Side-chain requirements for a nanobody against a putative pterin-4-alpha-carbinolamine dehydratase

The binder covers a surface of its target, a putative pterin-4-alpha-carbinolamine dehydratase, formed mainly by a helix near the N-terminus and the loop that follows it. Hydrophobic side chains lie there among charged ones, with a strand and the C-terminal tail at the margin. All structures and effects on binding described here are predicted by computation, and none has been measured.

Target sequence: MTEKLSDTARKTMLEPLFATGWEMVEGRDALKKSFNFKHFNAAFGWMTRVAMFAEKWDHHPEWFNVYNRVDVVLTTHDVGGLSTLDAKLARKMDGLAGLTGNS

Starting nanobody sequence: QVQLVESGGGLVQAGGSLRLSCAASGFTFSALFMGWYRQAPGKQRELVAAIFSDGNTLYADFVEGRFTISRGNAKNTVYLQMNSLSVEDTAVYYCATYLKEGSYKYKPYWGQGTQVTVSS

Computed backbone of the complex, before any changes:
Amino acid sequence: MTEKLSDTARKTMLEPLFATGWEMVEGRDALKKSFNFKHFNAAFGWMTRVAMFAEKWDHHPEWFNVYNRVDVVLTTHDVGGLSTLDAKLARKMDGLAGLTGNS
Amino acid sequence: QVQLVESGGGLVQAGGSLRLSCAASGFTFSALFMGWYRQAPGKQRELVAAIFSDGNTLYADFVEGRFTISRGNAKNTVYLQMNSLSVEDTAVYYCATYLKEGSYKYKPYWGQGTQVTVSS
């Protein structure tokens, strides 16, 4: 069941994401981050790996790719804001890009 | 005015250790978290380690257990113990914090950085 993040969940789930470079979209309950890779193949390869998890979780990003850069926005339209699925996918995106920490 | 002051950088031989300190001031409430970031020439700034208000920590994968972030007695002081340093750790190290300023407003504050140079 997908629900909008509570204030308590926001503290525990969003703060680590802010530490790894995620930001709130101004005026939306949504996360954004730009990923930069060495070249197009690295960016696209990363996108294809992310897509496998997005399909598995039935939760898909808003994203745009040009050459080595991928701009990502995450939000859950069904609940009008951020859900645990957004935080989960954001952490997976960081992990697949080699930016994960251990928490 | 929010101010972050880093100290403890310097020149060290590979395999050596350094301890970085950061003190934050100029605000009336606790930071969301405090963290260490680094930037080598020609590279993007990257997270090294963060410590959150609940005491949980986060480390970048490249740290591989070599660094430890800790909080000092004052809530707004943080340390980074760096062991087993290698040439790849050469960078300017920045302390940062994030403050919640509204429902969707989180504002980062950065120090001026401290140089860490690891020689072989």

Residues are numbered sequentially along each chain, without an antibody numbering scheme. In the starting model, binder Leu32, Phe33 and Phe52 lie against the target helix between Glu15 and Ala19, and framework Tyr37 hydrogen-bonds to the backbone of target Ala19. The binder's CDR3 loop reaches target Phe18, Met24 and Asp29. Each candidate is made from, and compared with, the baseline, meaning the best design so far.

1. Once Ala50Trp, Tyr59Asp and Tyr98Met are introduced, the binder is predicted to bind far more loosely. In the baseline, CDR2 residues Ala50 and Tyr59 graze target Ala19 and Gly101 respectively, while Tyr98 in CDR3 rests against target Phe18. The candidate cannot be placed reliably on the target, and the loss cannot be assigned to any one mutation. The starting design remains the baseline.

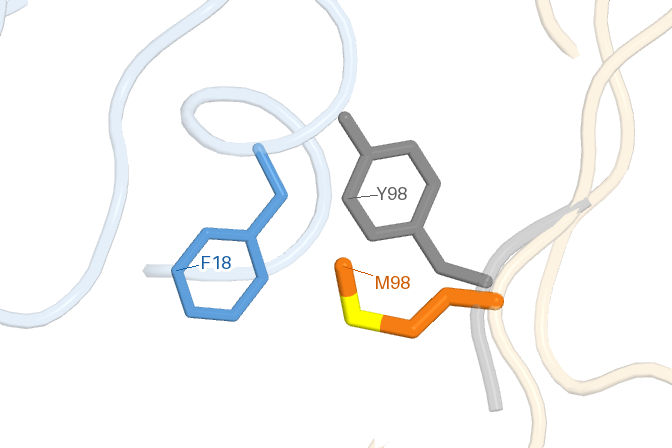
Tyr98Met is overlaid on the baseline pose beside target Phe18, with the old side chain gray, the new one orange and the target blue. These views use one predicted model apiece and draw its polar contacts as dashes; the description keeps to bonds found in a majority of the models.

2. With Ala50Ile, the candidate likely ranks far below the baseline as a binder. The alanine only brushes target Ala19, and with isoleucine no dependable binding geometry emerges. A plausible inference is that this site has too little room for a larger, branched side chain, since light contact need not mean free space. The mutation is dropped.

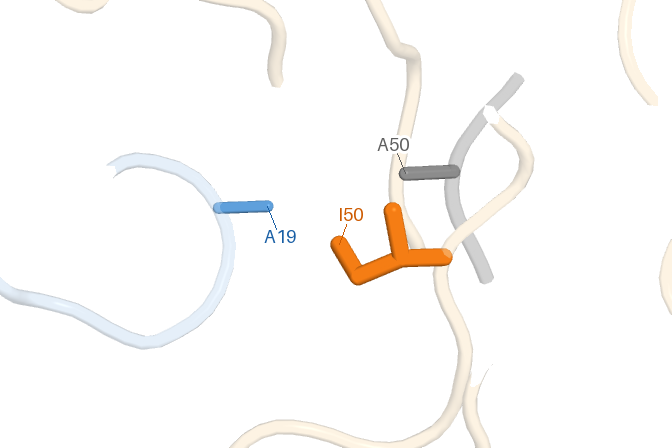
Ala50Ile is shown beside target Ala19.

3. If Tyr104Lys is introduced, the predicted result is a large impairment of binding. This CDR3 tyrosine lies against target Asp29, and although lysine might seem a natural partner for an aspartate, the candidate has no well-defined position on the target. The starting interface may depend on the packing of the ring, so the tyrosine stays.

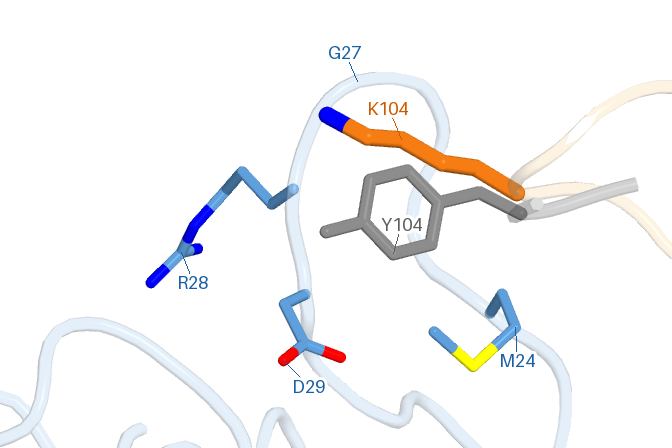
Tyr104Lys is overlaid on the baseline pose near target Met24, Gly27, Arg28 and Asp29.

4. When Phe29Ile, Tyr98Leu and Glu101Tyr are put into the binder, predicted affinity falls. Neither Phe29 in CDR1 nor Glu101 in CDR3 touches the target consistently, whereas Tyr98 meets target Phe18. Altered packing or altered loop shape could be responsible, but the modelled complex is too uncertain to tell. The baseline is unchanged.

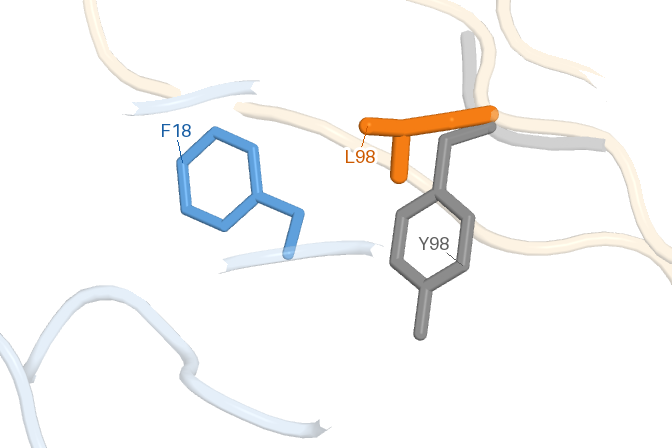
Tyr98Leu is overlaid on the baseline pose beside target Phe18.

5. Once Ser53Met, Tyr104Pro and Tyr106Val are in place, binding is expected to be much weaker. Ser53 in CDR2 skims target Lys11 and Glu15. In CDR3, Tyr104 meets target Asp29, and Tyr106 covers target Phe18 and Met24. Removing both rings may strip away useful packing, and proline also restricts the backbone, but there is no trustworthy complex in which to check either idea. The candidate is set aside.

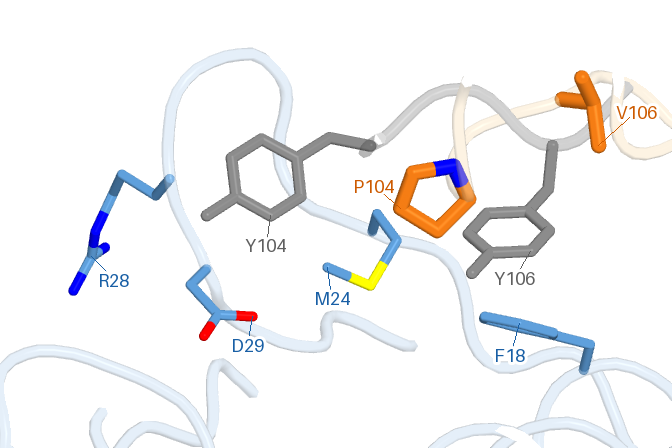
Tyr104Pro and Tyr106Val are overlaid on the baseline pose near target Phe18, Met24, Arg28 and Asp29.

6. With Ala50Gly, Thr57Leu and Tyr106His, the candidate is predicted to rank far below the baseline. Glycine removes the methyl group beside target Ala19, and histidine offers target Phe18 and Met24 a smaller, more polar ring. Thr57 in CDR2 has no lasting target contact to lose. The new arrangement is unresolved, the effects cannot be separated, and none of the mutations is kept.

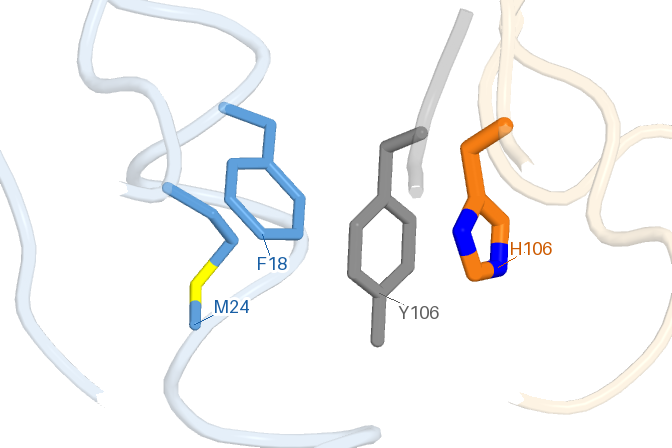
Tyr106His is overlaid on the baseline pose beside target Phe18 and Met24.

7. If Tyr106Asp is introduced, the computed verdict is severe impairment. A short, charged side chain replaces the ring that covers target Phe18 and Met24, and no reliable complex results. Aspartate probably suits this hydrophobic patch poorly, because it supplies little nonpolar surface and is costly to remove from water. The baseline stands.

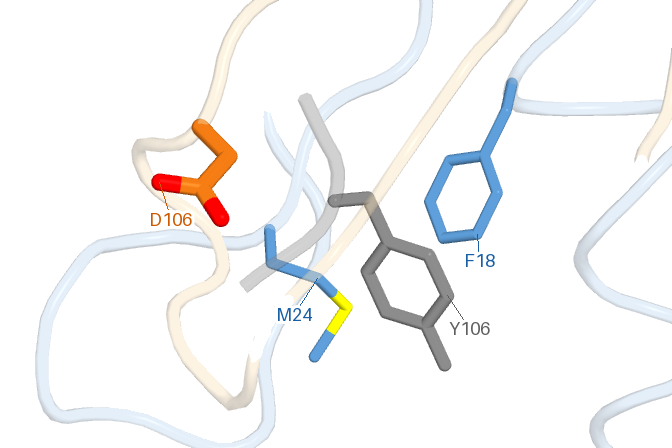
Tyr106Asp is overlaid on the baseline pose beside target Phe18 and Met24.

8. When Tyr106Trp is put into the binder, modelled affinity falls. Tryptophan still lies against target Phe18 and Met24, so the contacts alone do not explain the decline. The penalty is milder than with aspartate, suggesting that an aromatic ring suits the site but that its size or shape also matters. Tyrosine is retained.

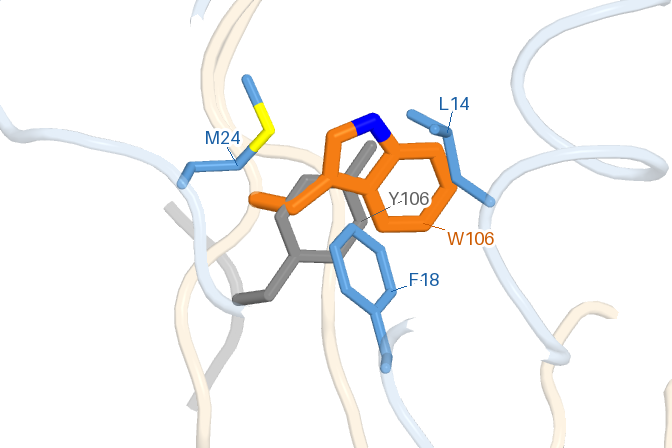
Tyr106Trp is shown with target Leu14, Phe18 and Met24.

9. Once Asn56Arg, Leu58Gln and Pro108Arg are introduced, the binder is predicted to bind far more tightly. Neither Asn56 in CDR2 nor Pro108 in CDR3 has a steady partner in the baseline. Arg56 now hydrogen-bonds to the backbone of target Thr12, while Arg108 bonds to the backbone of target Phe18 and Trp22 and forms a salt bridge with target Glu23. In CDR2, position 58 trades packing against target Gly101 for light contact with target Pro16 and Thr20.

Elsewhere, binder Tyr98 gains packing against target Glu23 and a hydrogen bond to the backbone of target Met24. Binder Tyr104 reaches target Gly27, and binder Tyr106 leaves target Phe18. Arginine's length and hydrogen-bond donors plausibly suit this surface of carbonyl and acidic groups, although the credit belongs to the mutations as a set. This candidate becomes the baseline.

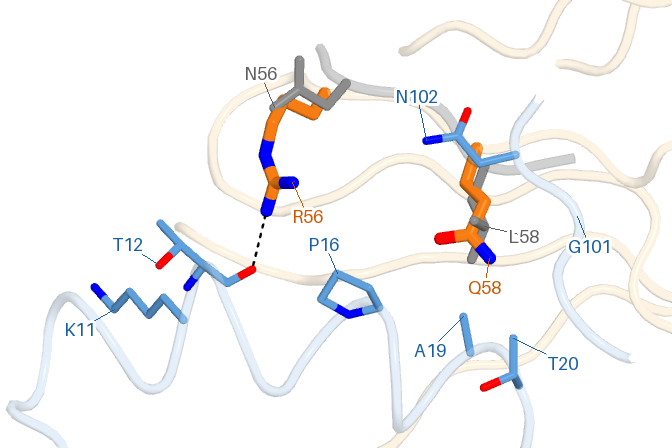
Leu58Gln and Asn56Arg are shown with target Lys11, Thr12, Pro16, Ala19, Thr20, Gly101 and Asn102.

10. With Ala31Pro, Tyr98Leu and Lys105Ile, the candidate is expected to rank roughly alongside the baseline. Position 31 in CDR1 makes no steady contact before or after, and position 105 in CDR3 loses only a glancing touch on target Glu26. Leu98 keeps target Phe18 but gives up Glu23 and Met24.

In CDR2, Arg56 moves its hydrogen bond from the backbone of target Thr12 to that of Lys11 and pairs with target Glu15, while Gln58 bonds to the backbone of target Pro16. Binder Phe52 and Ser53 lose their respective contacts with target Ala19 and Glu15. Gains and losses may cancel, and the mutations are not carried forward.

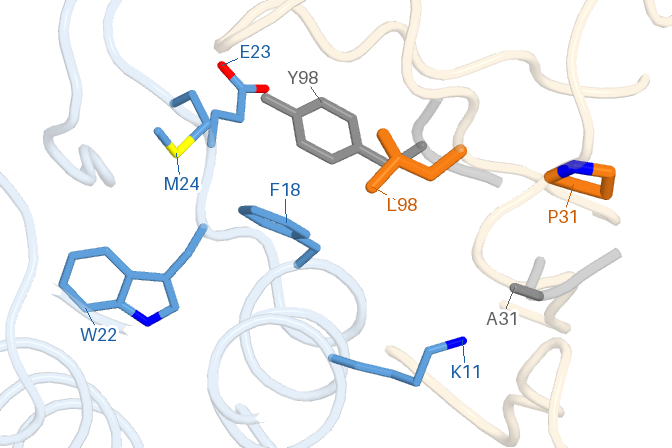
Tyr98Leu and Ala31Pro are shown with target Lys11, Phe18, Trp22, Glu23 and Met24.

11. If Asp54Asn, Tyr98Pro and Arg108Pro are introduced, the prediction is a large impairment. Asp54 in CDR2 only grazes target Thr12, but Tyr98 and Arg108 together engage target Phe18, Trp22, Glu23 and Met24. Proline cannot reproduce their side-chain hydrogen bonds and may distort CDR3. This remains an inference, as the mutations come together and the candidate's placement is uncertain. The baseline is kept.

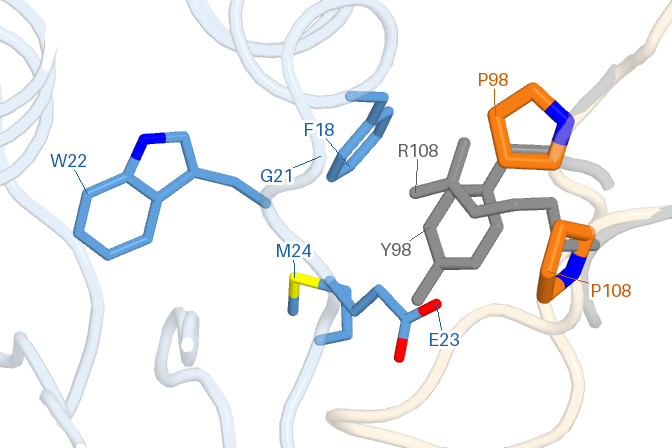
Tyr98Pro and Arg108Pro are overlaid on the baseline pose near target Phe18, Gly21, Trp22, Glu23 and Met24.

12. When Phe33Glu is put into the binder, predicted affinity falls sharply. The CDR1 phenylalanine lies across target Glu15, Phe18 and Ala19, of which glutamate retains only Ala19. Binder Arg108 loses its bond to target Trp22, and binder Asp54 comes close to the like charge of target Glu15, although binder Arg56 gains a bond to the backbone of target Lys11. An acid probably fits badly on a nonpolar patch bordered by another acid. The mutation is discarded.

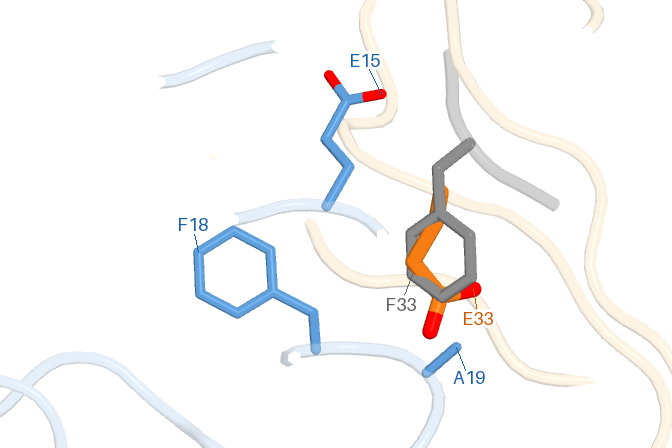
Phe33Glu is shown with target Glu15, Phe18 and Ala19.

13. Once Tyr104Arg is in place, the binder is predicted to bind about as before. The tyrosine lies along target Gly27, Arg28 and Asp29, with a main-chain hydrogen bond to Gly27. Arginine loses these contacts and sits near the like charge of target Lys4, so the contacts do not explain the neutral result. Given the earlier cost of lysine here, the remodelled interface may depend less on this position. The baseline keeps tyrosine.

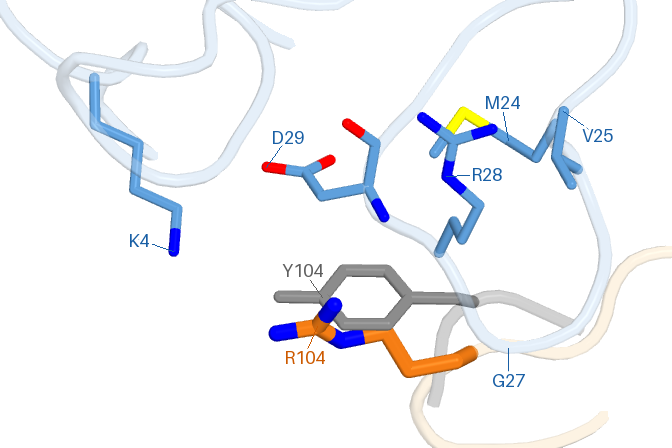
Tyr104Arg is shown with target Lys4, Met24, Val25, Gly27, Arg28 and Asp29.

14. With Tyr98Leu alone, the candidate is predicted to rank about level with the baseline. Leucine preserves packing against target Phe18 but loses target Glu23, and it has no hydroxyl to bond to the backbone of target Met24. Binder Asp54 and Gln58 gain contacts with target Lys11 and Pro16, while binder Phe52, Ser53 and Arg56 lose theirs with target Ala19, Glu15 and Thr12, respectively. Hydrophobic contact with target Phe18 may therefore be the main requirement at position 98 in this baseline, which remains unchanged.

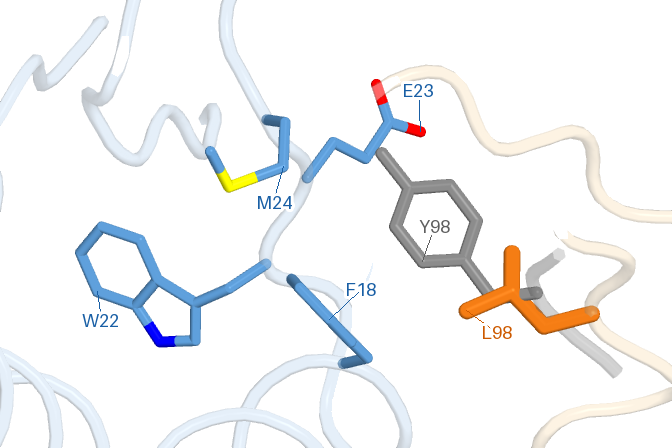
Tyr98Leu is shown with target Phe18, Trp22, Glu23 and Met24.

15. If Arg108Tyr is introduced, the computed verdict for binding is impairment. Tyrosine still hydrogen-bonds to the backbone of target Phe18 and Trp22, but it merely rests against target Glu23, where arginine forms a salt bridge. This isolated change suggests that the positive charge contributes beyond the backbone bonds. Arginine is retained.

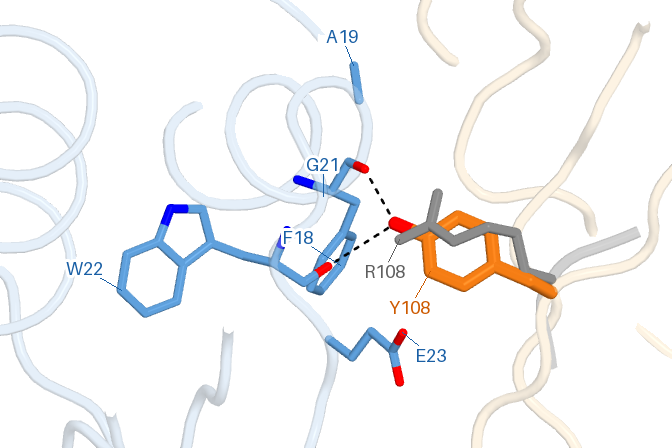
Arg108Tyr is shown with target Phe18, Ala19, Gly21, Trp22 and Glu23.

16. When Phe33Leu is put into the binder, predicted affinity rises. Leucine keeps the packing against target Phe18 and Ala19 but no longer covers target Glu15. That glutamate loses its hydrogen bond with binder Ser53 and forms a salt bridge with binder Arg56, which leaves the backbone of target Thr12. The smaller side chain may free Glu15 for charge pairing while preserving the nonpolar contact that Phe33Glu gives up. This candidate becomes the baseline.

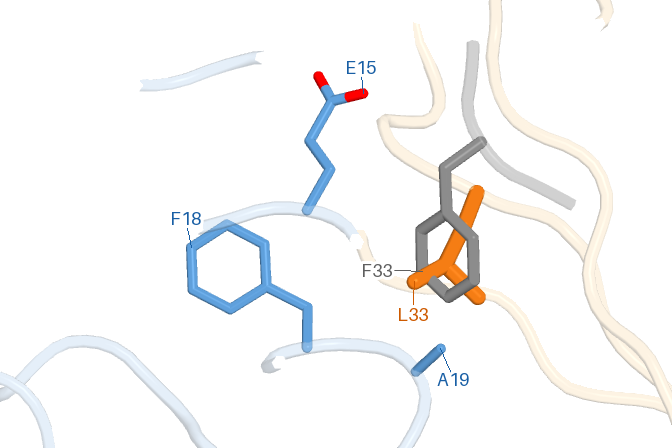
Phe33Leu is shown with target Glu15, Phe18 and Ala19.

17. Once Ser53Thr, Arg56Asn and Tyr98Ser are introduced, the binder is expected to bind far more loosely. Ser53 only skims target Lys11, whereas Arg56 bonds to that residue's backbone and pairs with target Glu15. Asparagine lacks this reach and charge, and serine is probably too small to replace Tyr98 against target Phe18, Glu23 and Met24. Either loss could matter, but no credible complex is available to distinguish them. The candidate is dropped.

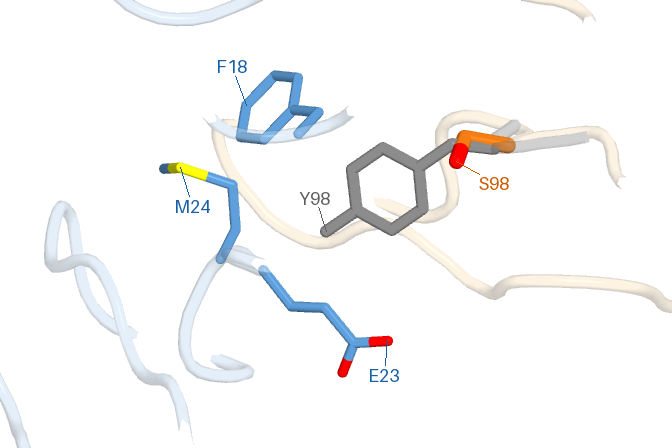
Tyr98Ser is overlaid on the baseline pose near target Phe18, Glu23 and Met24.

18. With Asp54Ser, Tyr98Leu and Glu101Leu, the candidate is predicted to rank below the baseline. Binder positions 54 and 101 have no steady target contact in either form, and Leu98 again keeps only target Phe18. Binder Tyr106 regains target Phe18, but binder Arg56 loses its salt bridge with target Glu15, and binder Tyr104 its main-chain bond to target Gly27. These indirect losses may account for the decline, though no single mutation can be blamed. The baseline stands.

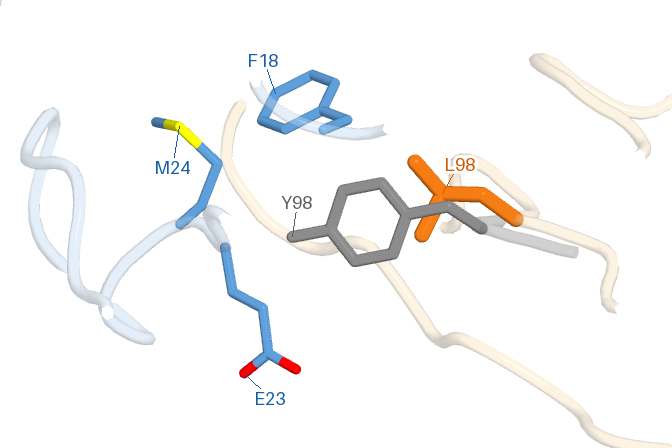
Tyr98Leu is shown with target Phe18, Glu23 and Met24.

The best design overall is candidate 16, which carries Phe33Leu, Asn56Arg, Leu58Gln and Pro108Arg. It is predicted to bind far better than the starting nanobody, and its interface is modelled with confidence.

Final sequence: QVQLVESGGGLVQAGGSLRLSCAASGFTFSALLMGWYRQAPGKQRELVAAIFSDGRTQYADFVEGRFTISRGNAKNTVYLQMNSLSVEDTAVYYCATYLKEGSYKYKRYWGQGTQVTVSS

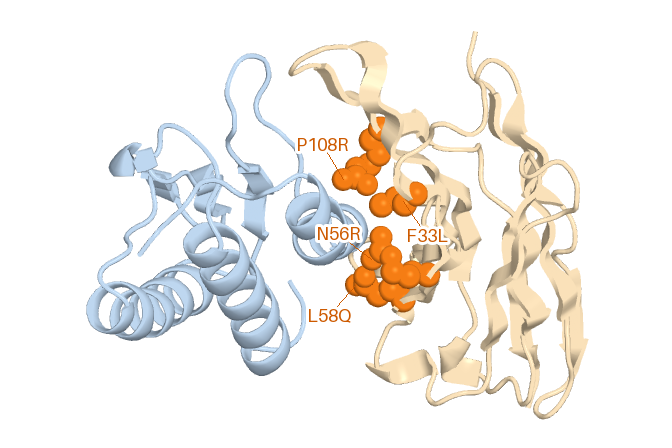
The final complex is shown with the target pale blue, the binder pale orange and the side chains that differ from the start as orange spheres.

The predictions favor a binder that covers target Phe18 and Ala19 with hydrophobic side chains. Binder Leu32, Leu33, Tyr37, Leu47, Phe52 and Tyr98 supply this cover, with leucine preferred to phenylalanine at position 33 and tolerated as a lone change at position 98. Along the target loop, tyrosine is the best residue tried at binder position 106, against target Met24. Binder Tyr104 spans target Gly27 to Asp29, though it appears more replaceable in the strengthened interface.

Around this core, the predictions favor long polar side chains that reach the target's backbone and acidic residues: binder Arg108 at target Phe18, Trp22 and Glu23, binder Arg56 at target Lys11 and Glu15, and binder Gln58 at target Pro16. Of these, only Arg108 is supported by an isolated substitution. The predictions disfavor acids at binder positions 33 and 106, added bulk at position 50 and loss of the charge at position 108. More tentatively, since the evidence comes from combined mutations, they also disfavor proline at positions 98 and 104 and a small polar residue at position 98.